The target was a bacterial pyridoxamine 5'-phosphate oxidase N-terminal domain-containing protein.

Target sequence: MENTEELSELIKRLLASQRFAVLATQFEGQPYSNLVAFAEADNLRSLLFVTSRDTRKYSNTLASKKVAVLVDSRTNQTLDLNNAVAVTALGTIEEVGTDNKEHLSGVYLSKHPQLKDFLYKRSNALMRVSVTDYTVATLESVRHLHIE

Starting minibinder sequence: GSLAVFLAFAAAYQQVQDIYNELPGLLDDKLQKEVKKLSDKGDEVFVAAFEIFDKDGEPTRKLVEKMIKQKKKMKKFLKRAFKQIKKAKKALS

Backbone model:
Amino acid sequence: MENTEELSELIKRLLASQRFAVLATQFEGQPYSNLVAFAEADNLRSLLFVTSRDTRKYSNTLASKKVAVLVDSRTNQTLDLNNAVAVTALGTIEEVGTDNKEHLSGVYLSKHPQLKDFLYKRSNALMRVSVTDYTVATLESVRHLHIE
Amino acid sequence: GSLAVFLAFAAAYQQVQDIYNELPGLLDDKLQKEVKKLSDKGDEVFVAAFEIFDKDGEPTRKLVEKMIKQKKKMKKFLKRAFKQIKKAKKALS
């Protein structure tokens, strides 16, 4: 039985090594999925991304806050990573308010400096997923981490 | 479709970005200059495509061709770069 610290470190390494994720949202029971450029924050407690307020993903999050985020390791197989890994984060999403905007924008741009103009476009929103659970899947196992 | 082209491009782009940002000093001067050029051009193509896909749009044929061409250049570079990185890591052990 592997301990919680080992699983947490695996998730941190995967998230740090990846830049894109699939976001799942829904409206009135209809799921919708799309690509986002994400950044990890707050020691696994948060995932950040930027999107236009004109998008279906944004409007879905106004109606329903529960989302899922899927990250996988397909591109890291050529860098001698030992295992294919997929992580699903479950949580709730909100637009980042003025109190945290400067700090979290800095975190986001440390990972995606080429998206500076995209982040600061007034029609675009910085979004924060507050994560409650991670599910980690490999070819051999599925493991769960709850976030307090 | 065009989304599959974007995902393949983004995978190669991410590997180039990883090398450019995180593995300085493991490449000779020629490859170090090359990764900077590929990173800069990759940024340009990525931003253009990502803004379209953020809005569930469809990229132009010209942009799709740019992604395919840039991905090919990046994959050729990655093959040479990984070989050199592997040699460098072995020499340090």

Every structure and outcome described here was computed, and none was confirmed by experiment.

## Round 1: Phe6Thr and Tyr13Phe

In the binder's first helix, Phe6 rested against target Leu35 and Tyr13 formed a hydrogen bond with target Gln114. Applied together, Phe6Thr and Tyr13Phe were predicted to be highly detrimental to binding, so the starting design remained the incumbent, the best design so far. Thr6 made no lasting contact, and Phe13, lacking the hydroxyl, only grazed Gln114. Either the lost packing or the lost hydrogen bond could have been responsible.

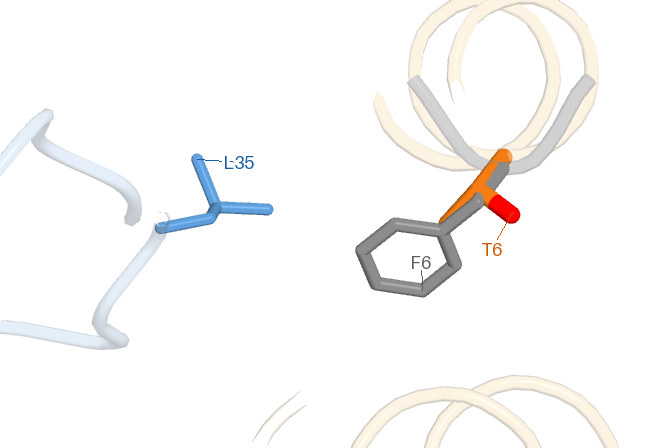
Phe6Thr beside target Leu35, with the old side chain in gray, the new one in orange and target residues in blue. Dashes in these pictures mark polar contacts in a single prediction; the discussion ignores those that don't recur across predictions.

## Round 2: Glu22Asp and Lys55Tyr

Binder Glu22, in the first helix, had no regular partner on the target. Lys55, ending the second helix, lay against target Ser52 and near the like charge of target Lys121. In the calculations, Glu22Asp with Lys55Tyr appeared to compromise binding. Tyr55 kept the packing, added a hydrogen bond to Ser52 and removed the charge clash, while Asp22 stayed unengaged. These seemingly favorable contacts did not explain the decline.

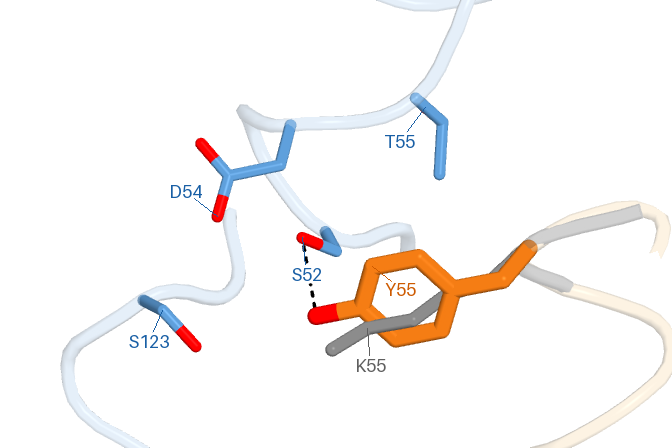
Lys55Tyr near target Ser52, Asp54, Thr55 and Ser123.

## Round 3: Leu7His and Asp54Gln

Binder Leu7 merely brushed target Leu35. Asp54, late in the second helix, was far more involved: it hydrogen-bonded to target Thr51 and the backbone of Ser52, packed against Thr51 and Phe118, and held Lys57 through a salt bridge and a backbone hydrogen bond. With Leu7His and Asp54Gln engineered in, the binder was predicted to be a far looser partner. It could not be placed reliably on the target. Glutamine is longer than aspartate and uncharged, so disruption of this polar network was a likely cause, though His7 may have contributed.

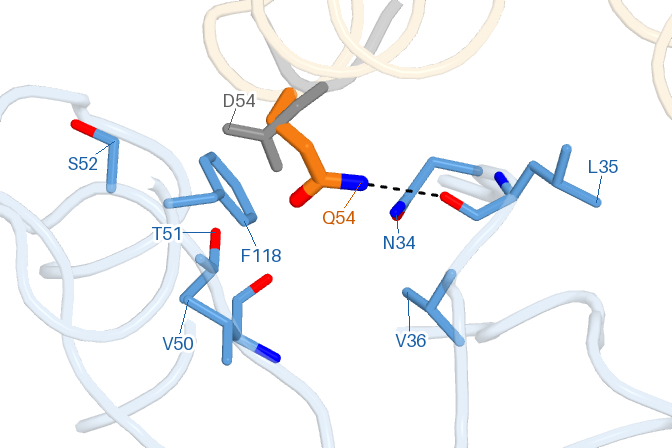
Asp54Gln among target residues including Val50, Thr51, Ser52 and Phe118.

## Round 4: Phe46Met and Phe50Asn

One turn apart on the binder's second helix, Phe46 covered target Phe20, Gln114 and Leu115, and Phe50 covered target Ala37, Leu115 and Phe118. In this model, Phe46Met with Phe50Asn left the binder much worse at binding. No trustworthy arrangement of the complex emerged. Trading the rings for a flexible chain and a small polar amide probably dismantled the hydrophobic center of the interface.

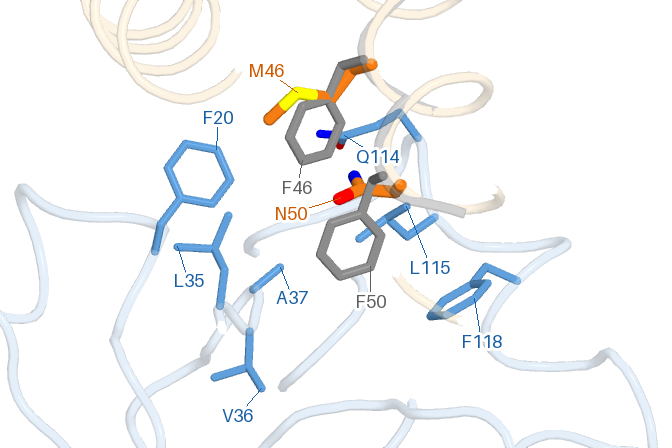
Phe50Asn and Phe46Met, laid onto the earlier design's pose, near target Phe20, Ala37, Gln114, Leu115 and Phe118.

## Round 5: Gln17Trp, Asp54His and Asp56Asn

Binder Gln17 skimmed target Arg19, Asp54 held its polar network, and Asp56, in the loop after the second helix, hydrogen-bonded to target Tyr32. The combination of Gln17Trp, Asp54His and Asp56Asn was predicted to harm binding severely.

Several contacts were new: Trp17 met target Pro113, Asn56 kept Tyr32 while adding target Asn34 and the backbone of Ser33, and binder Lys55 reached target Thr55. His54, however, retained only its packing on Phe118 and the backbone hydrogen bond to Lys57. Losing the salt bridge and the bonds to Thr51 and Ser52 plausibly outweighed the additions.

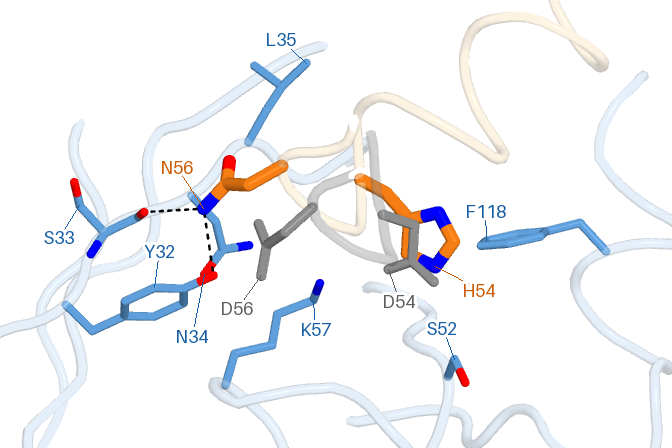
Asp54His and Asp56Asn near target Tyr32, Ser33, Asn34, Ser52, Lys57 and Phe118.

## Round 6: Glu51Ser and Asp56Met

Binder Glu51, in the second helix, lay against target Phe118, and Asp56 was bonded to target Tyr32. According to the prediction, Glu51Ser with Asp56Met compromised binding badly. Both new residues kept only marginal contact, probably because serine was too short to cover the ring and methionine was a poor hydrogen-bond partner. Binder Gln14 and Asp18 picked up contacts around target Arg19 and Asn76, but these did not compensate.

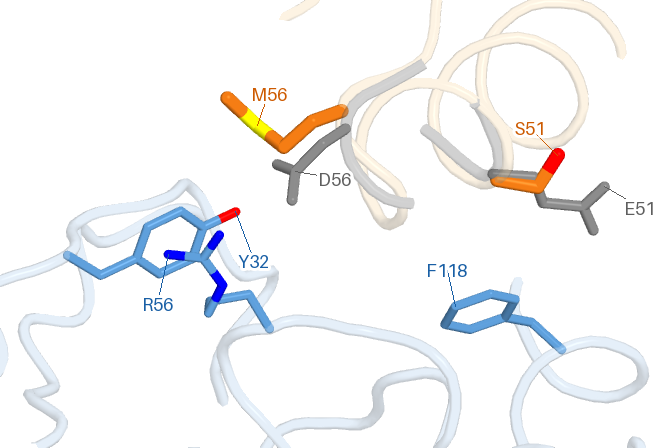
Asp56Met and Glu51Ser near target Tyr32, Arg56 and Phe118.

## Round 7: Gln17Met and Asp43Asn

Binder Gln17 had only its faint contact with target Arg19, while Asp43, in the second helix, leaned on target Gln114. Given Gln17Met and Asp43Asn, the target was expected to find the binder a looser partner. Met17 held no contact and Asn43 hardly reached Gln114. Binder Phe6 also left target Leu35, and binder Asp18 lost its salt bridge to Arg19, suggesting that the first helix had shifted.

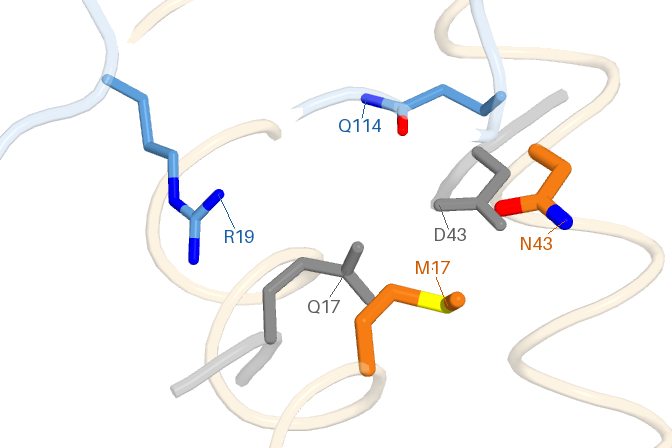
Asp43Asn and Gln17Met near target Gln114 and Arg19.

## Round 8: Phe6Tyr and Phe50Leu

Binder Phe6 sat on target Leu35, and Phe50 spanned target Ala37, Leu115 and Phe118. In this model, Phe6Tyr with Phe50Leu left the binder about as good at binding as before, and the incumbent stayed. Tyr6 preserved the Leu35 contact, and Leu50 kept Leu115 and Phe118 but gave up Ala37. Binder Gln14 gained hydrogen bonds to target Gln18, Thr75 and the backbone of Arg19. Retaining hydrophobic bulk at both sites may have sufficed, although a gain could have masked a loss.

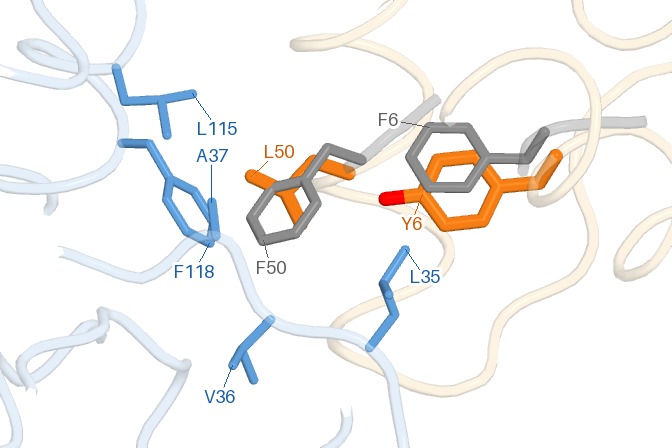
Phe50Leu and Phe6Tyr near target Leu35, Ala37, Leu115 and Phe118.

## Round 9: Phe46Tyr and Asp54Leu

Binder Phe46 lay on target Phe20, Gln114 and Leu115, while Asp54 engaged target Thr51, Ser52, Lys57 and Phe118. Applied to the incumbent, Phe46Tyr and Asp54Leu were predicted to be very damaging to binding. The binder's position became uncertain. Leucine resembles aspartate in shape but offers neither charge nor side-chain hydrogen bonds, and tyrosine brings a hydroxyl to a largely nonpolar patch. Either could have been at fault.

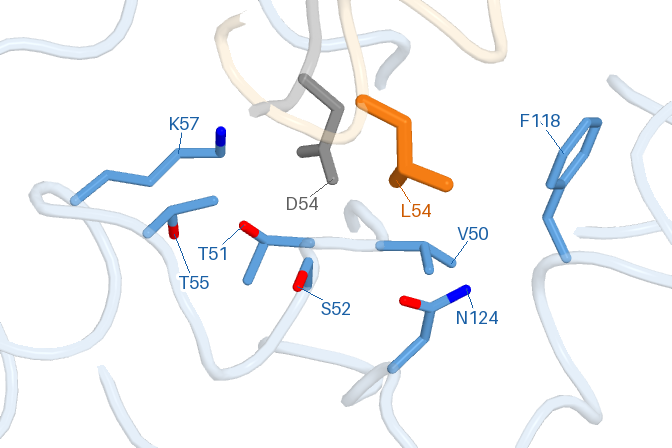
Asp54Leu near target Thr51, Ser52, Lys57 and Phe118.

## Round 10: Ala10Leu, Phe46His and Asp54Glu

Binder Ala10, in the first helix, shared target Phe20 with Phe46, and Asp54 bridged to target Lys57. In the calculations, Ala10Leu, Phe46His and Asp54Glu together appeared to weaken binding drastically. Again no dependable pose was found. Glutamate preserved the charge, but its extra length may have misplaced the carboxylate. Crowding by Leu10 or the polarity of His46 could equally have caused the loss.

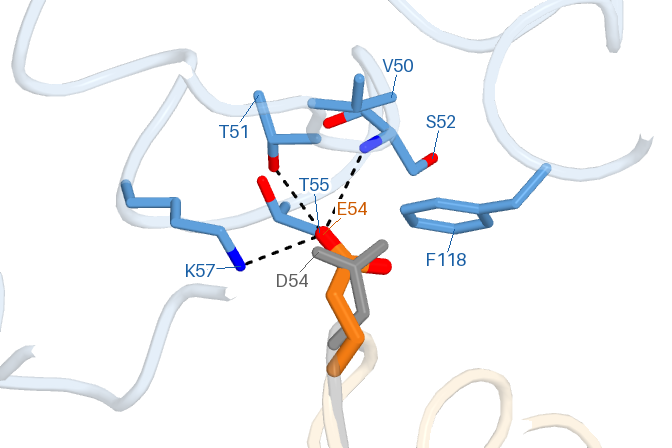
Asp54Glu near target Thr51, Ser52, Lys57 and Phe118.

## Round 11: Lys37Ala, Glu44Lys and Thr60Asp

Binder Lys37 and Glu44, in the second helix, and Thr60, in the following loop, had no persistent contact with the target. With Lys37Ala, Glu44Lys and Thr60Asp built in, the binder was predicted to be a tighter partner, and all three were carried forward in a new incumbent. None of the new residues engaged the target either, so their contacts did not explain the gain. Steadier helices or better-distributed charge were possible causes.

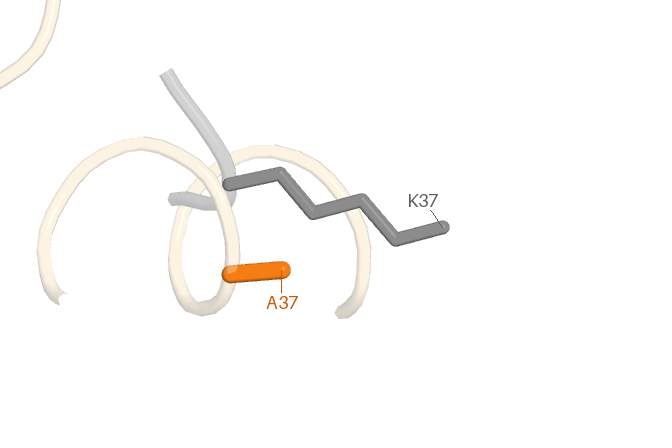
Lys37Ala, with no target residue close enough to be drawn.

## Round 12: Val47Tyr and Phe50Leu

In the incumbent's second helix, Val47 touched target Gln114, and Phe50 now reached target Phe20 as well as Ala37, Leu115 and Phe118. In this model, Val47Tyr with Phe50Leu made the binder far worse at binding. Tyr47 moved onto target Asp117 and Phe118, Leu50 kept only Leu115 and Phe118, and binder Glu51 gained a salt bridge to target Lys121. Since Leu50 had been tolerated in round 8, the bulky tyrosine was the likelier cause, though the background and accompanying mutation differed.

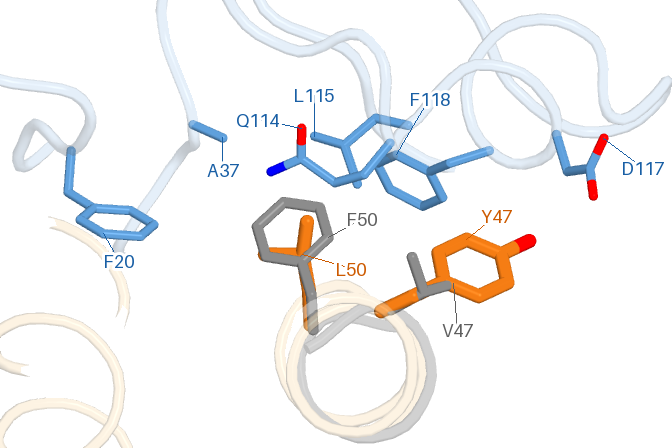
Phe50Leu and Val47Tyr near target Phe20, Ala37, Gln114, Leu115, Asp117 and Phe118.

## Round 13: Glu51Met and Lys90Glu

Binder Glu51 rested on target Phe118, whereas Lys90, in the third helix, had no steady partner on the target. Glu51Met with Lys90Glu was predicted to be detrimental to binding. Met51 still packed against Phe118 and Glu90 remained unengaged, so the contacts offered no clear explanation. Removing a negative charge near target Lys121 may have mattered, as may the distant charge reversal.

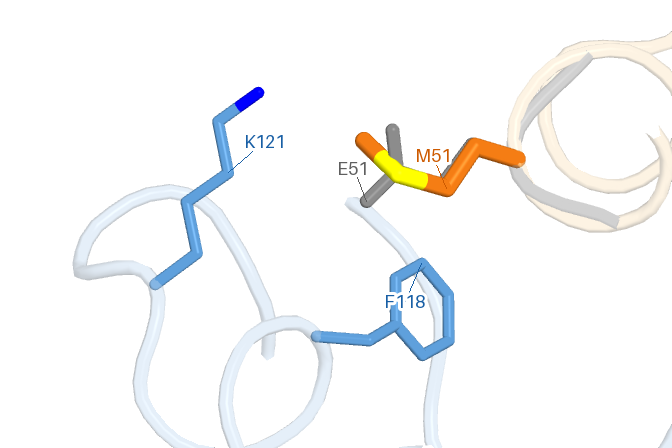
Glu51Met beside target Phe118 and Lys121.

## Round 14: Gln14Phe and Arg61Ala

Binder Gln14, in the first helix, hydrogen-bonded to the backbone of target Ser17 and lay against target Arg19. Arg61, in the third helix, held no contact. According to the prediction, Gln14Phe with Arg61Ala boosted binding, and both passed into the new incumbent.

Phe14 gave up the hydrogen bond but packed on both Arg19 and Phe20, and binder Leu7 now met Phe20 too. Ala61 stayed off the target. An aromatic ring suits both the flat guanidinium group of arginine and a neighboring phenyl ring, so broader packing was the likely reason, although Ala61 may have helped indirectly.

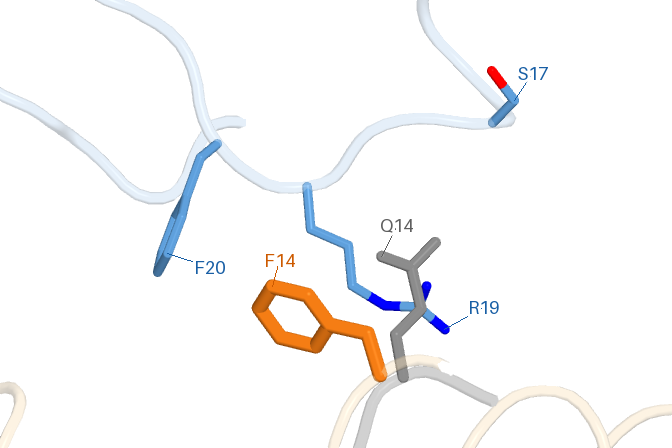
Gln14Phe near target Ser17, Arg19 and Phe20.

## Round 15: Phe14Trp, Phe46Gly and Phe82Tyr

Binder Phe14 covered target Arg19 and Phe20, Phe46 covered target Phe20, Gln114 and Leu115, and Phe82, in the third helix, lay outside the interface. Carrying Phe14Trp, Phe46Gly and Phe82Tyr, the binder was expected to be a much looser partner. Trp14 kept its partners and Tyr82 gained none, but Gly46 lost all contact. Binder Leu7 also left target Leu35, and Tyr13 lost its hydrogen bond to Gln114. Glycine probably did most of the harm, by leaving a cavity and loosening the helix.

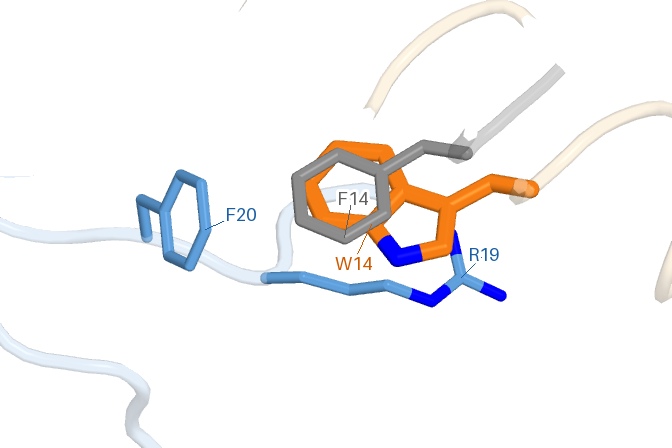
Phe14Trp beside target Arg19 and Phe20.

## Round 16: Val47Ala and Arg80Lys

Binder Val47 lay against target Gln114, and Arg80, in the third helix, had no target partner. In this model, Val47Ala with Arg80Lys left binding essentially unchanged, and the incumbent was retained. Ala47 only skimmed target Gln114 and Leu115, Lys80 remained unengaged, and binder Glu51 formed a salt bridge with target Lys121. Together with round 12, this suggested that position 47 accepted a smaller side chain more readily than a larger one.

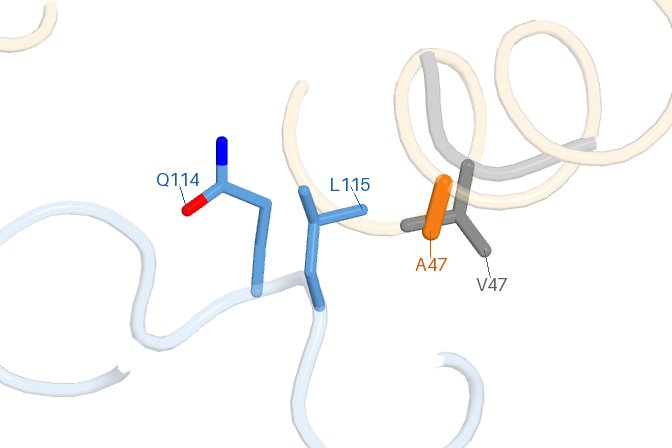
Val47Ala near target Gln114 and Leu115.

## Round 17: Phe14Gln, Ala37Lys and Lys55Leu

Binder Phe14 sat on target Arg19 and Phe20, Ala37 had no contact, and Lys55 touched target Ser52 near Lys121. The two reversions Phe14Gln and Ala37Lys, applied with Lys55Leu, were predicted to impair binding. Gln14 kept Arg19 but lost Phe20, Lys37 stayed off the target, and Leu55 only brushed target Ser52 and Thr55. The result was consistent with a benefit from Phe14 without isolating it. As in round 2, relieving the like-charge pairing at position 55 came with no overall gain.

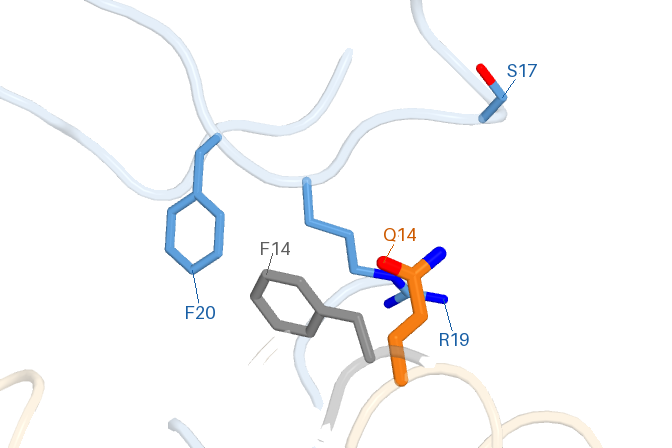
Phe14Gln near target Ser17, Arg19 and Phe20.

## Round 18: Asp18Ile and Glu51Asp

Binder Asp18, in the first helix, formed a salt bridge with target Arg19, and Glu51 lay on target Phe118. In the calculations, Asp18Ile with Glu51Asp appeared to compromise binding severely. Ile18 scarcely reached Arg19, and the shorter Asp51 only grazed Phe118 and Lys121. Binder Glu22 took over the pairing with Arg19 without rescuing the design. The loss of Asp18's charge, of Glu51's reach, or of both probably accounted for the decline.

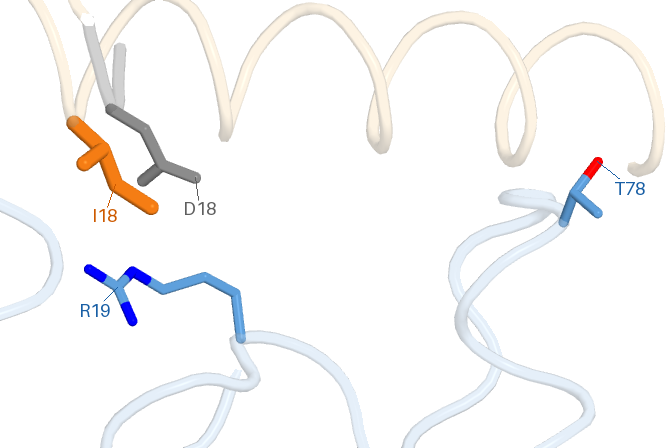
Asp18Ile near target Arg19 and Thr78.

## What the target favored

The best design was the incumbent from round 14, which carried Gln14Phe, Lys37Ala, Glu44Lys, Thr60Asp and Arg61Ala. It was predicted to bind better than the starting design, with a confidently modelled interface.

Final sequence: GSLAVFLAFAAAYFQVQDIYNELPGLLDDKLQKEVKALSDKGDKVFVAAFEIFDKDGEPDAKLVEKMIKQKKKMKKFLKRAFKQIKKAKKALS

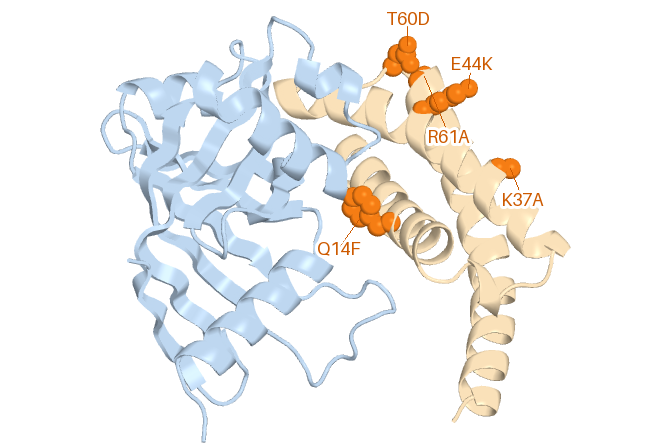
The whole final complex, with the target in pale blue, the binder in pale orange and the side chains that differ from the start as orange spheres.

Because mutations always came in groups, preferences at single positions remained inferences. The predictions favored a continuous hydrophobic face over target Phe20, Leu35, Ala37, Leu115 and Phe118. Binder Phe46 and Phe50 formed its center: every variant that replaced Phe46 fared far worse, while position 50 tolerated leucine in one setting. On the first helix, Phe6, Leu7, the small Ala10 and Phe14 gathered around target Phe20, with tyrosine also acceptable at position 6.

Beside this face, the predictions favored a short carboxylate at binder position 54, facing target Thr51, Ser52 and Lys57; no variant lacking Asp54 came close. They also favored keeping binder Asp18 against target Arg19, Tyr13 and Asp43 against Gln114, Asp56 against Tyr32, the long, acidic Glu51 over Phe118, and Lys55 despite its like-charged neighbor. They disfavored bulk at position 47, shorter side chains at 51, polar residues or glycine in the hydrophobic center, and new peripheral contacts gained at the expense of the Asp54 network.